Side-chain swaps in a minibinder against a Pseudomonas DUF7673 protein

The target was a DUF7673 family protein from an unclassified Pseudomonas, or possibly one domain of it: MIPYEAKPTPVHKTIVGEKIIAAIRILIRAATTGESDAEPVAAFLLAWHDPIVYGGFSIQDLWGMEESARNAAAILFAWISDNRATPQDLELELVFEAIGARWAN

The starting binder was: PTNEELARMNERQTVLALVETQLDIFDIKQLSSSKAARKEVARLSRELPNIVGQLKEAIRARKAAEQ

The two are predicted to dock like this:
Amino acid sequence: MIPYEAKPTPVHKTIVGEKIIAAIRILIRAATTGESDAEPVAAFLLAWHDPIVYGGFSIQDLWGMEESARNAAAILFAWISDNRATPQDLELELVFEAIGARWAN
Amino acid sequence: PTNEELARMNERQTVLALVETQLDIFDIKQLSSSKAARKEVARLSRELPNIVGQLKEAIRARKAAEQ
């Protein structure tokens, strides 16, 4: 229970350029509509989203992705390295939980 | 296509609609704080509950088709 009235916190203003938005869209589409590369793409995204729940990502699984998804993953990974933010910080948690429901073991 | 294949297609389309809507909101907020931008964000945000409801139904239908 939060025992005090919280000061309104400014909405986390995550500055995400069009390049990163496009990369996220490519990866989410591959994870939801792809055929052979959907599983490794989902693993990449879920490891970013909540690795405690969904496990980590094997780097060799990049080889199971088609080129567009591999390139998008590299772009997003570099961005994540520089911007300590999760899908929840981007207000995308619902979509990532849907991916988790589809692909989780 | 089988009933399972149709259910999976509908779930995929619904997830994509959710993704596109949430990412459009995110993009607009980054580009502008104008009155027009706030109105468009509000419009898209009002669509989210309907899309979420559609996704919940699609997941239920897919799981039923898998039995």

All structures and outcomes were computed, and none was checked by experiment.

The first mutant changed Val19 to Leu and Glu20 to Gln in the binder's first helix, and it ranked level with its parent, the best design so far. The longer Leu19 added contacts with target Arg25 and Leu92, but uncharged Gln20 traded salt bridges to target Arg25 and Arg29 for a hydrogen bond to Arg25. Gains and losses may have cancelled, and the parent was kept.

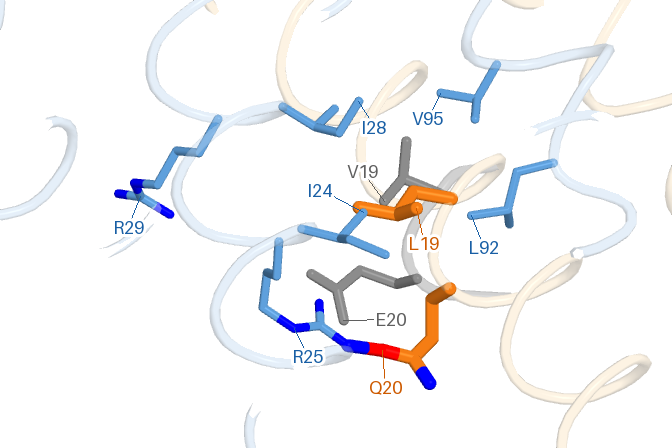
Val19 to Leu and Glu20 to Gln near target Arg25, Ile28 and Arg29, with old side chains gray, new ones orange and target residues blue. In every panel, a dashed line is a polar contact in that particular model; only those that persist from model to model count as bonds in the text.

Swapping Leu18 to Met, with Arg62 to Phe in the second helix, ranked worse. Leu18 had rested against target Leu94 and Val95, whereas Arg62 had no consistent partner. The mutant could not be placed reliably on the target, leaving the cause unclear.

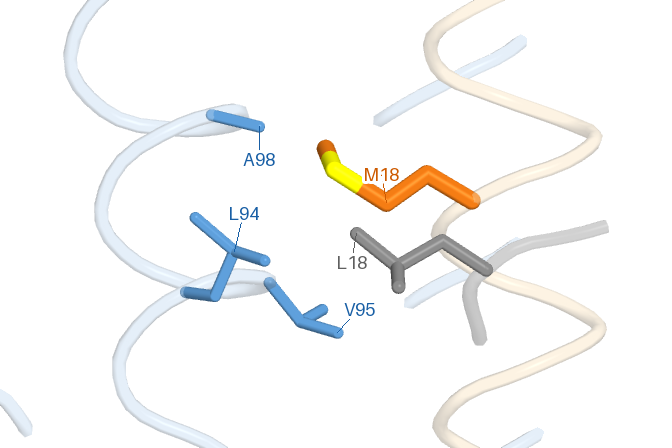
Leu18 to Met near target Leu94, Val95 and Ala98.

With Val15 to Ser and Asp27 to Thr, the modelled interface improved greatly. Ser15 largely withdrew from target Thr32, which binder Val19 now touched. Thr27 stayed against target Ile21 and gained a hydrogen bond to target Arg25. Threonine offers both a methyl and a hydroxyl, which may suit this partly greasy, partly polar site, although neither swap was tested alone. This mutant became the parent.

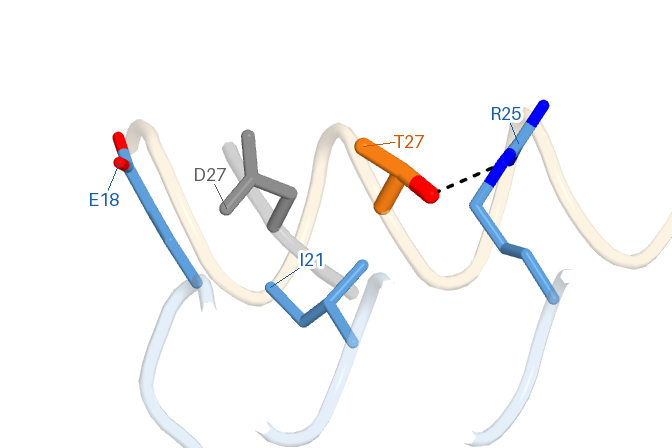
Asp27 to Thr near target Ile21 and Arg25.

Phe26 to Trp with Lys29 to Tyr left predicted binding about the same. Trp26 kept most of the old ring's hydrophobic partners and hydrogen-bonded to the backbone of target Leu90. Tyr29 gave up a salt bridge with target Glu91 to lie against target Lys13. Neither swap was retained.

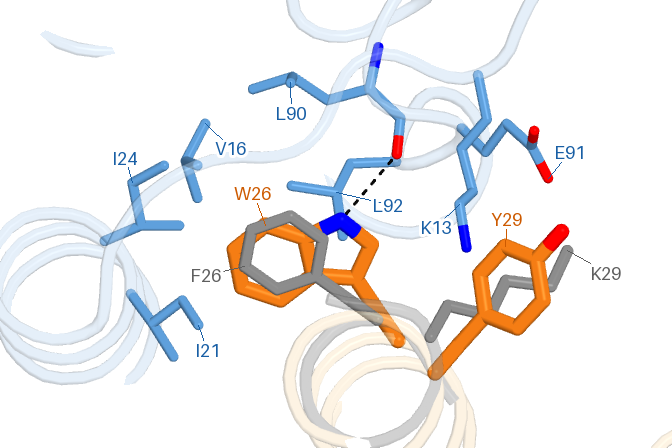
Phe26 to Trp and Lys29 to Tyr near target Lys13, Ile21, Leu90 and Glu91.

Leu18 to Val with Leu23 to Ala was expected to reduce affinity sharply. Leu18 had grazed target Leu94, Val95 and Ala98, but valine reached only Val95. Ala23 remained against target Arg25 and lost target Ile28. Shortening both side chains plausibly removed too much hydrophobic contact.

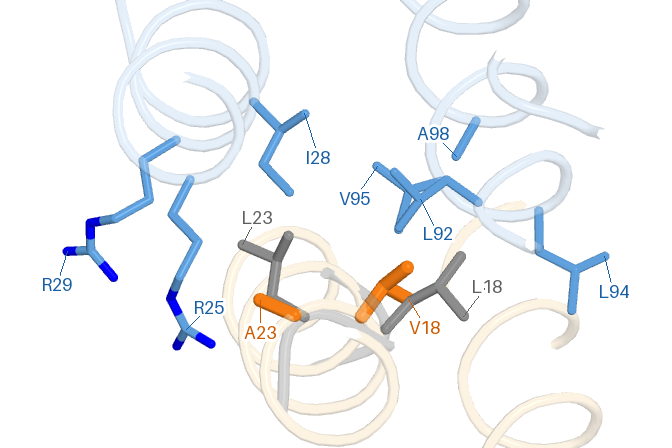
Leu18 to Val and Leu23 to Ala near target Arg25, Ile28, Leu94 and Val95.

A mutant carrying Gln22 to Met and Thr27 to Glu ranked alongside the parent, which stayed. Met22 could not form glutamine's hydrogen bond to the backbone of target Glu91, but it lay against target Leu94 and Val95. Glu27 kept target Ile21 and turned the hydrogen bond with target Arg25 into a salt bridge.

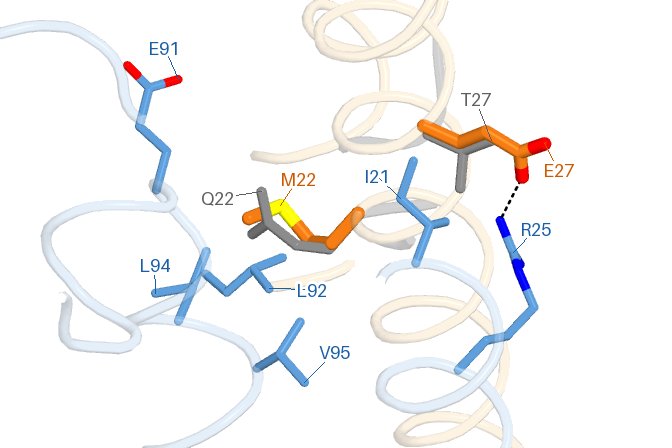
Gln22 to Met and Thr27 to Glu near target Ile21, Arg25, Glu91 and Val95.

Arg12 to Ile with Leu18 to Ile was predicted to destabilize the complex severely. Arg12, though close to the like charge of target Arg102, had bonded to the backbone of target Thr33 and paired with target Glu35. Isoleucine could do neither. Ile18 sat against target Val95 alone, and binder Glu20 lost its salt bridge to target Arg25.

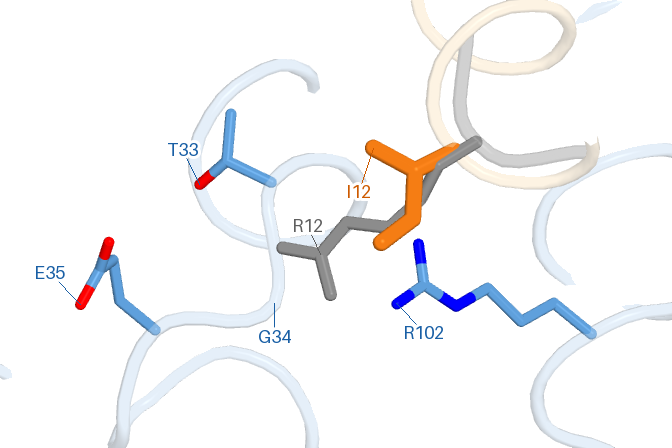
Arg12 to Ile near target Thr33, Glu35 and Arg102.

After Leu23 to Trp and Phe26 to Tyr, the modelled interface deteriorated badly. Phe26 had nestled among target Val16, Ile21, Ile24, Leu90 and Leu92, but Tyr26 kept only Ile21, while Trp23 spread onto Ile21, Ile24 and Leu92. The bulky tryptophan may have crowded out its neighbor, or the tyrosine hydroxyl may have suited this nonpolar patch poorly.

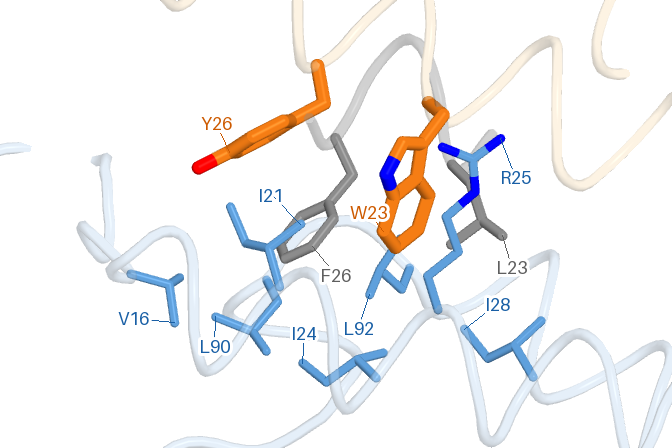
Leu23 to Trp and Phe26 to Tyr near target Ile21, Ile24, Arg25 and Leu92.

Leu23 to Ala with Gln30 to Asn was predicted to bind better and became the parent. Ala23 again lost target Ile28. The shorter Asn30 still touched target Val16 but gave up a hydrogen bond to its backbone and a contact with target Ile21. These losses do not explain the gain. Since Ala23 was acceptable here, Val18 became the likelier source of trouble in their earlier pairing.

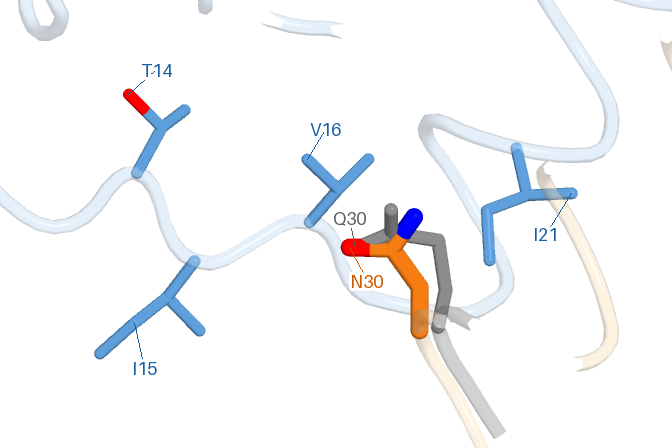
Gln30 to Asn near target Val16 and Ile21.

Arg12 to Ser with Leu31 to Ile ranked far worse. Serine lost all of the arginine's hold on target Thr33 and Glu35. Leu31 had covered target Glu18 and Ile21, whereas isoleucine, which branches closer to the backbone, only brushed Glu18. Either loss could have been responsible.

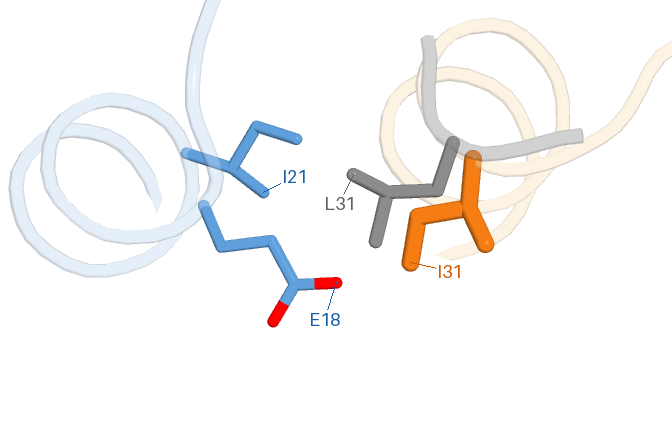
Leu31 to Ile near target Glu18 and Ile21.

Gln22 to Arg with Ala23 to Leu made little difference to expected affinity. Arg22 kept the backbone hydrogen bond to target Glu91 and added a salt bridge with it, and Leu23 regained target Ile28. Meanwhile binder Val19 lost Ile28 and binder Glu20 parted from target Arg25, perhaps offsetting the gains. The parent stood.

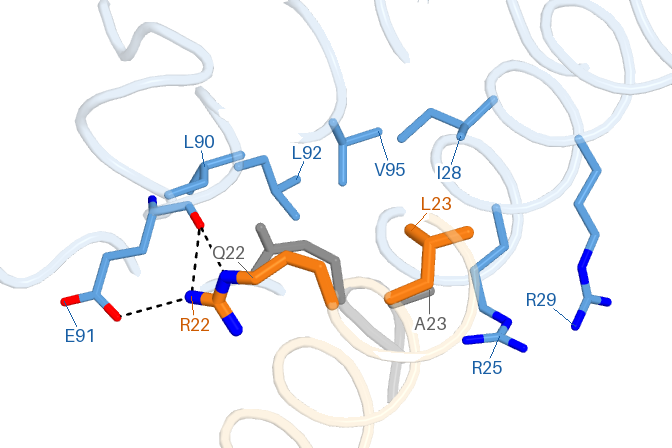
Gln22 to Arg and Ala23 to Leu near target Arg25, Ile28 and Glu91.

Leu18 to Val with Leu48 to Val, the latter in the second helix, was predicted to bind worse. Both valines still grazed target Leu94, but position 18 no longer reached target Val95 or Ala98, and binder Gln22 lost its hydrogen bond to target Glu91. Leucine's extra length seemed useful here, even where contact was light.

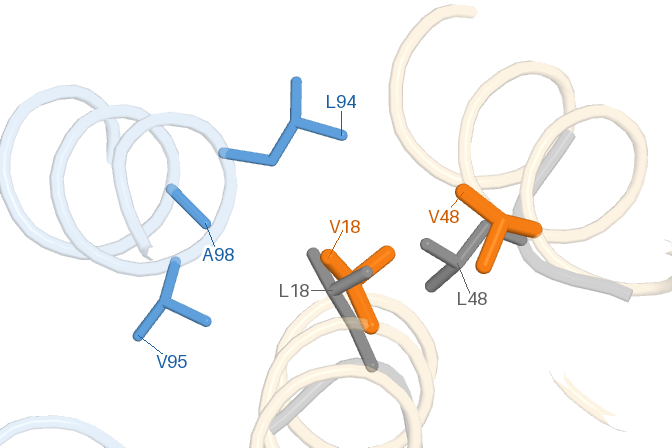
Leu18 to Val and Leu48 to Val near target Leu94, Val95 and Ala98.

The complex was predicted to be much less stable with Phe26 to Val and Leu31 to Asn. No dependable binding arrangement emerged, so the new contacts were unknown. Both original residues had leaned on target Ile21, and shrinking one while making the other polar probably stripped that area of hydrophobic cover.

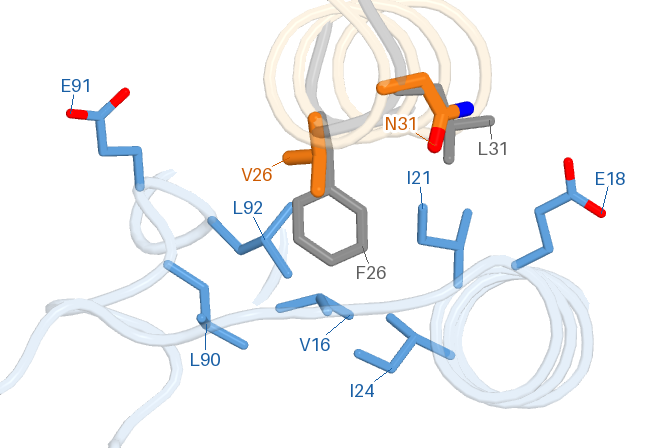
Phe26 to Val and Leu31 to Asn, laid onto the earlier design's pose, near target Glu18, Ile21, Ile24 and Leu90.

Thr27 to Asn with Leu48 to Met was expected to reduce affinity. Asn27 preserved the hydrogen bond to target Arg25 but left target Ile21, consistent with a need for some nonpolar surface at this position. Met48 only skimmed target Leu94 and Val95. The binder also shifted, pulling its Val19 off target Ile28 and Thr32.

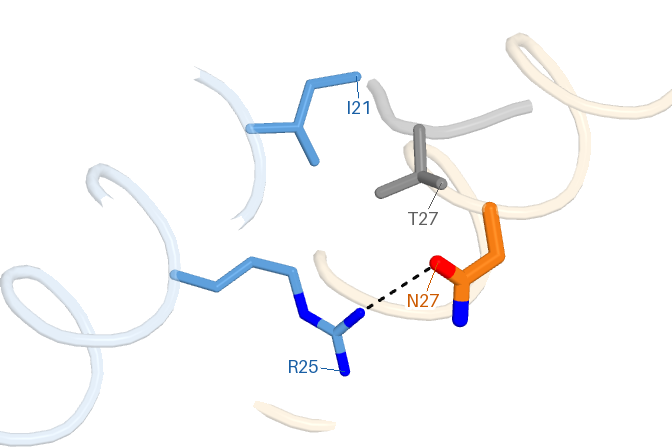
Thr27 to Asn near target Ile21 and Arg25.

Combining Arg12 to Gln with Glu20 to Ala made the modelled interface deteriorate markedly. Gln12 bonded to the backbone of target Thr32 but had no charge to pair with target Glu35. Ala20 lost the salt bridges to target Arg25 and Arg29 and, unlike the earlier Gln20, offered no hydrogen bond in exchange.

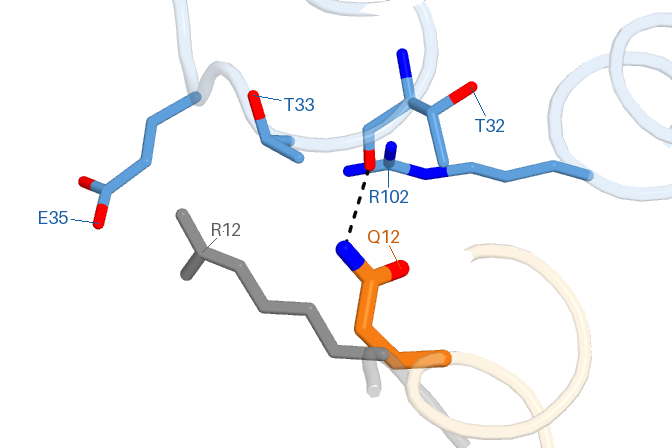
Arg12 to Gln near target Thr32, Thr33, Glu35 and Arg102.

Ala23 to Lys with Leu48 to Lys ranked worse. Lys23 lay against target Arg25 without the former backbone hydrogen bond, and Lys48 left target Leu94 for the backbone of target Glu91. The binder moved, breaking the salt bridge from its Glu20 to target Arg29. Added positive charge beside the target's arginines may have contributed.

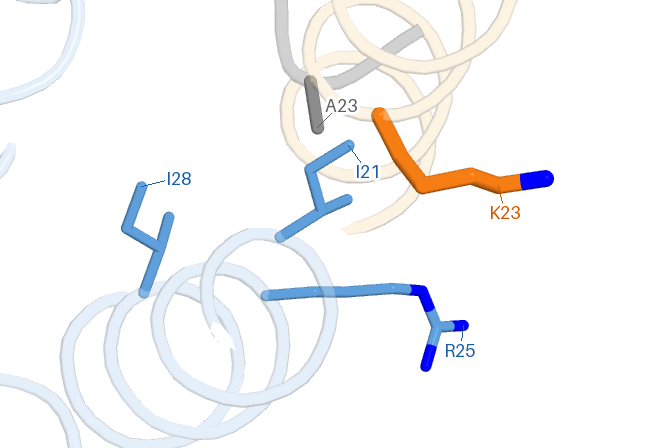
Ala23 to Lys near target Ile21, Arg25 and Ile28.

Leu16 to Phe with Leu31 to Phe was predicted to bind far worse. Phe16 still met target Thr33, and Phe31 added target Gly17 to the leucine's contacts. However, binder Phe26, Thr27 and Asn30 lost target Leu90, Ile21 and Val16 respectively, suggesting that the extra bulk unseated neighboring side chains.

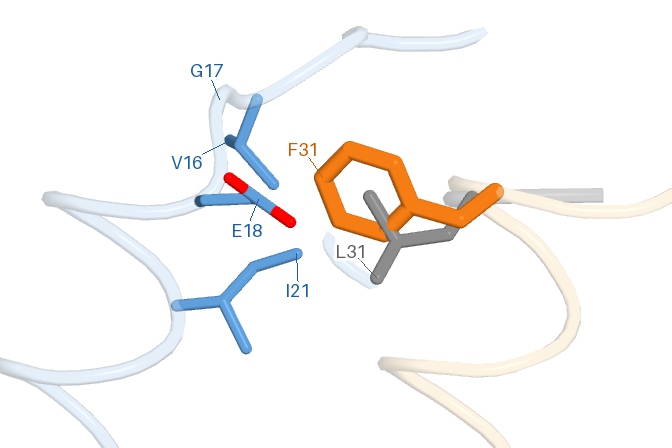
Leu31 to Phe near target Gly17, Glu18 and Ile21.

Ala23 to Leu with Pro49 to Ala was expected to enhance affinity, and both swaps were carried forward. Leu23 recovered target Ile28, as it had alongside Arg22 without net benefit. Position 49 made no lasting target contact before or after. Removing a proline may have steadied the second helix, but its effect was not isolated.

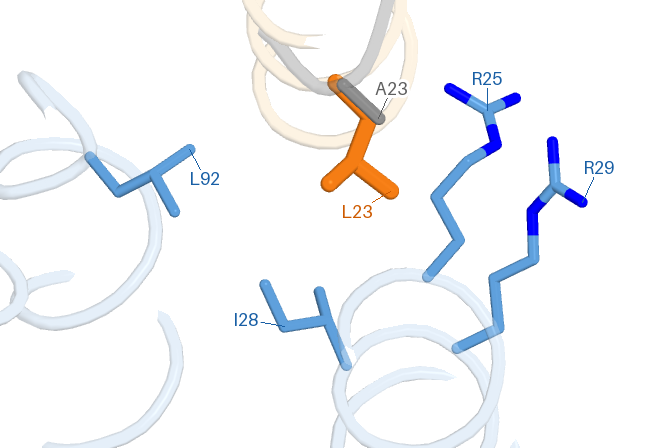
Ala23 to Leu near target Arg25 and Ile28.

Leu23 to Ile with Phe26 to Trp ranked far worse. Ile23 kept the leucine's partners, and Trp26 again bonded to the backbone of target Leu90, but binder Gln22 lost its contacts with target Leu92 and Leu94. Because Trp26 had been tolerated earlier, the isoleucine or the combination in this parent may have been at fault.

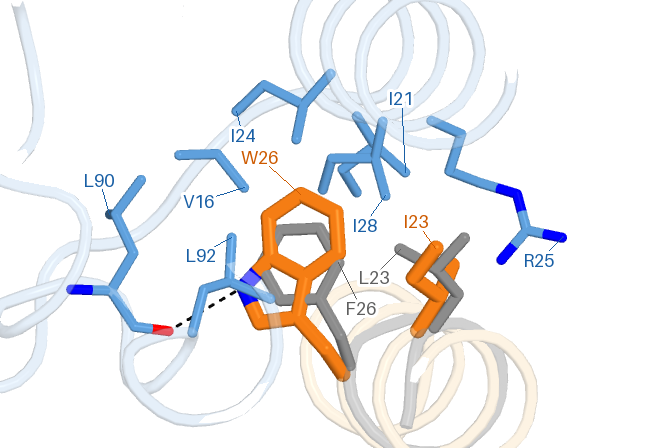
Leu23 to Ile and Phe26 to Trp near target Ile24, Arg25, Ile28 and Leu90.

The best design overall therefore carried Val15 to Ser, Asp27 to Thr, Gln30 to Asn and Pro49 to Ala. It ranked far better than the start, with a confidently predicted interface: PTNEELARMNERQTSLALVETQLDIFTIKNLSSSKAARKEVARLSRELANIVGQLKEAIRARKAAEQ

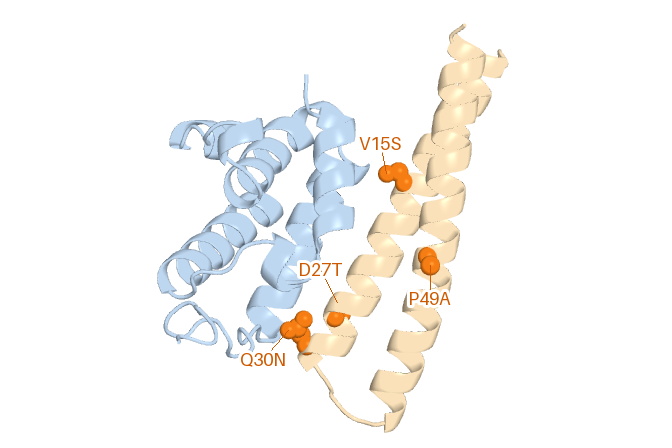
The final complex, with the target pale blue, the binder pale orange and side chains that differ from the start as orange spheres.

Since the swaps came in pairs, preferences at single positions remained inferences. The predictions favored a first helix with well-fitted hydrophobic side chains: Phe26 among target Ile21, Ile24, Leu90 and Leu92, Leu31 over target Glu18 and Ile21, and Leu18, with Leu48 from the second helix, at target Leu94. Binder Val19 met target Thr32 and Val95, and position 23 accepted leucine or alanine beside target Arg25.

Around these, the models favored Arg12 near target Thr32 and Thr33, acids at binder positions 20 and 24 facing target Arg29 and Arg25, and Thr27 joining target Ile21 to Arg25. Gln22 bonded to the target backbone, though methionine and arginine were tolerated there. The changes to avoid, judged by the predictions, were replacing binder Arg12, Leu18, Leu31 or Leu48, putting valine or tyrosine at 26, putting tryptophan, isoleucine or lysine at 23, and leaving position 20 without a polar group.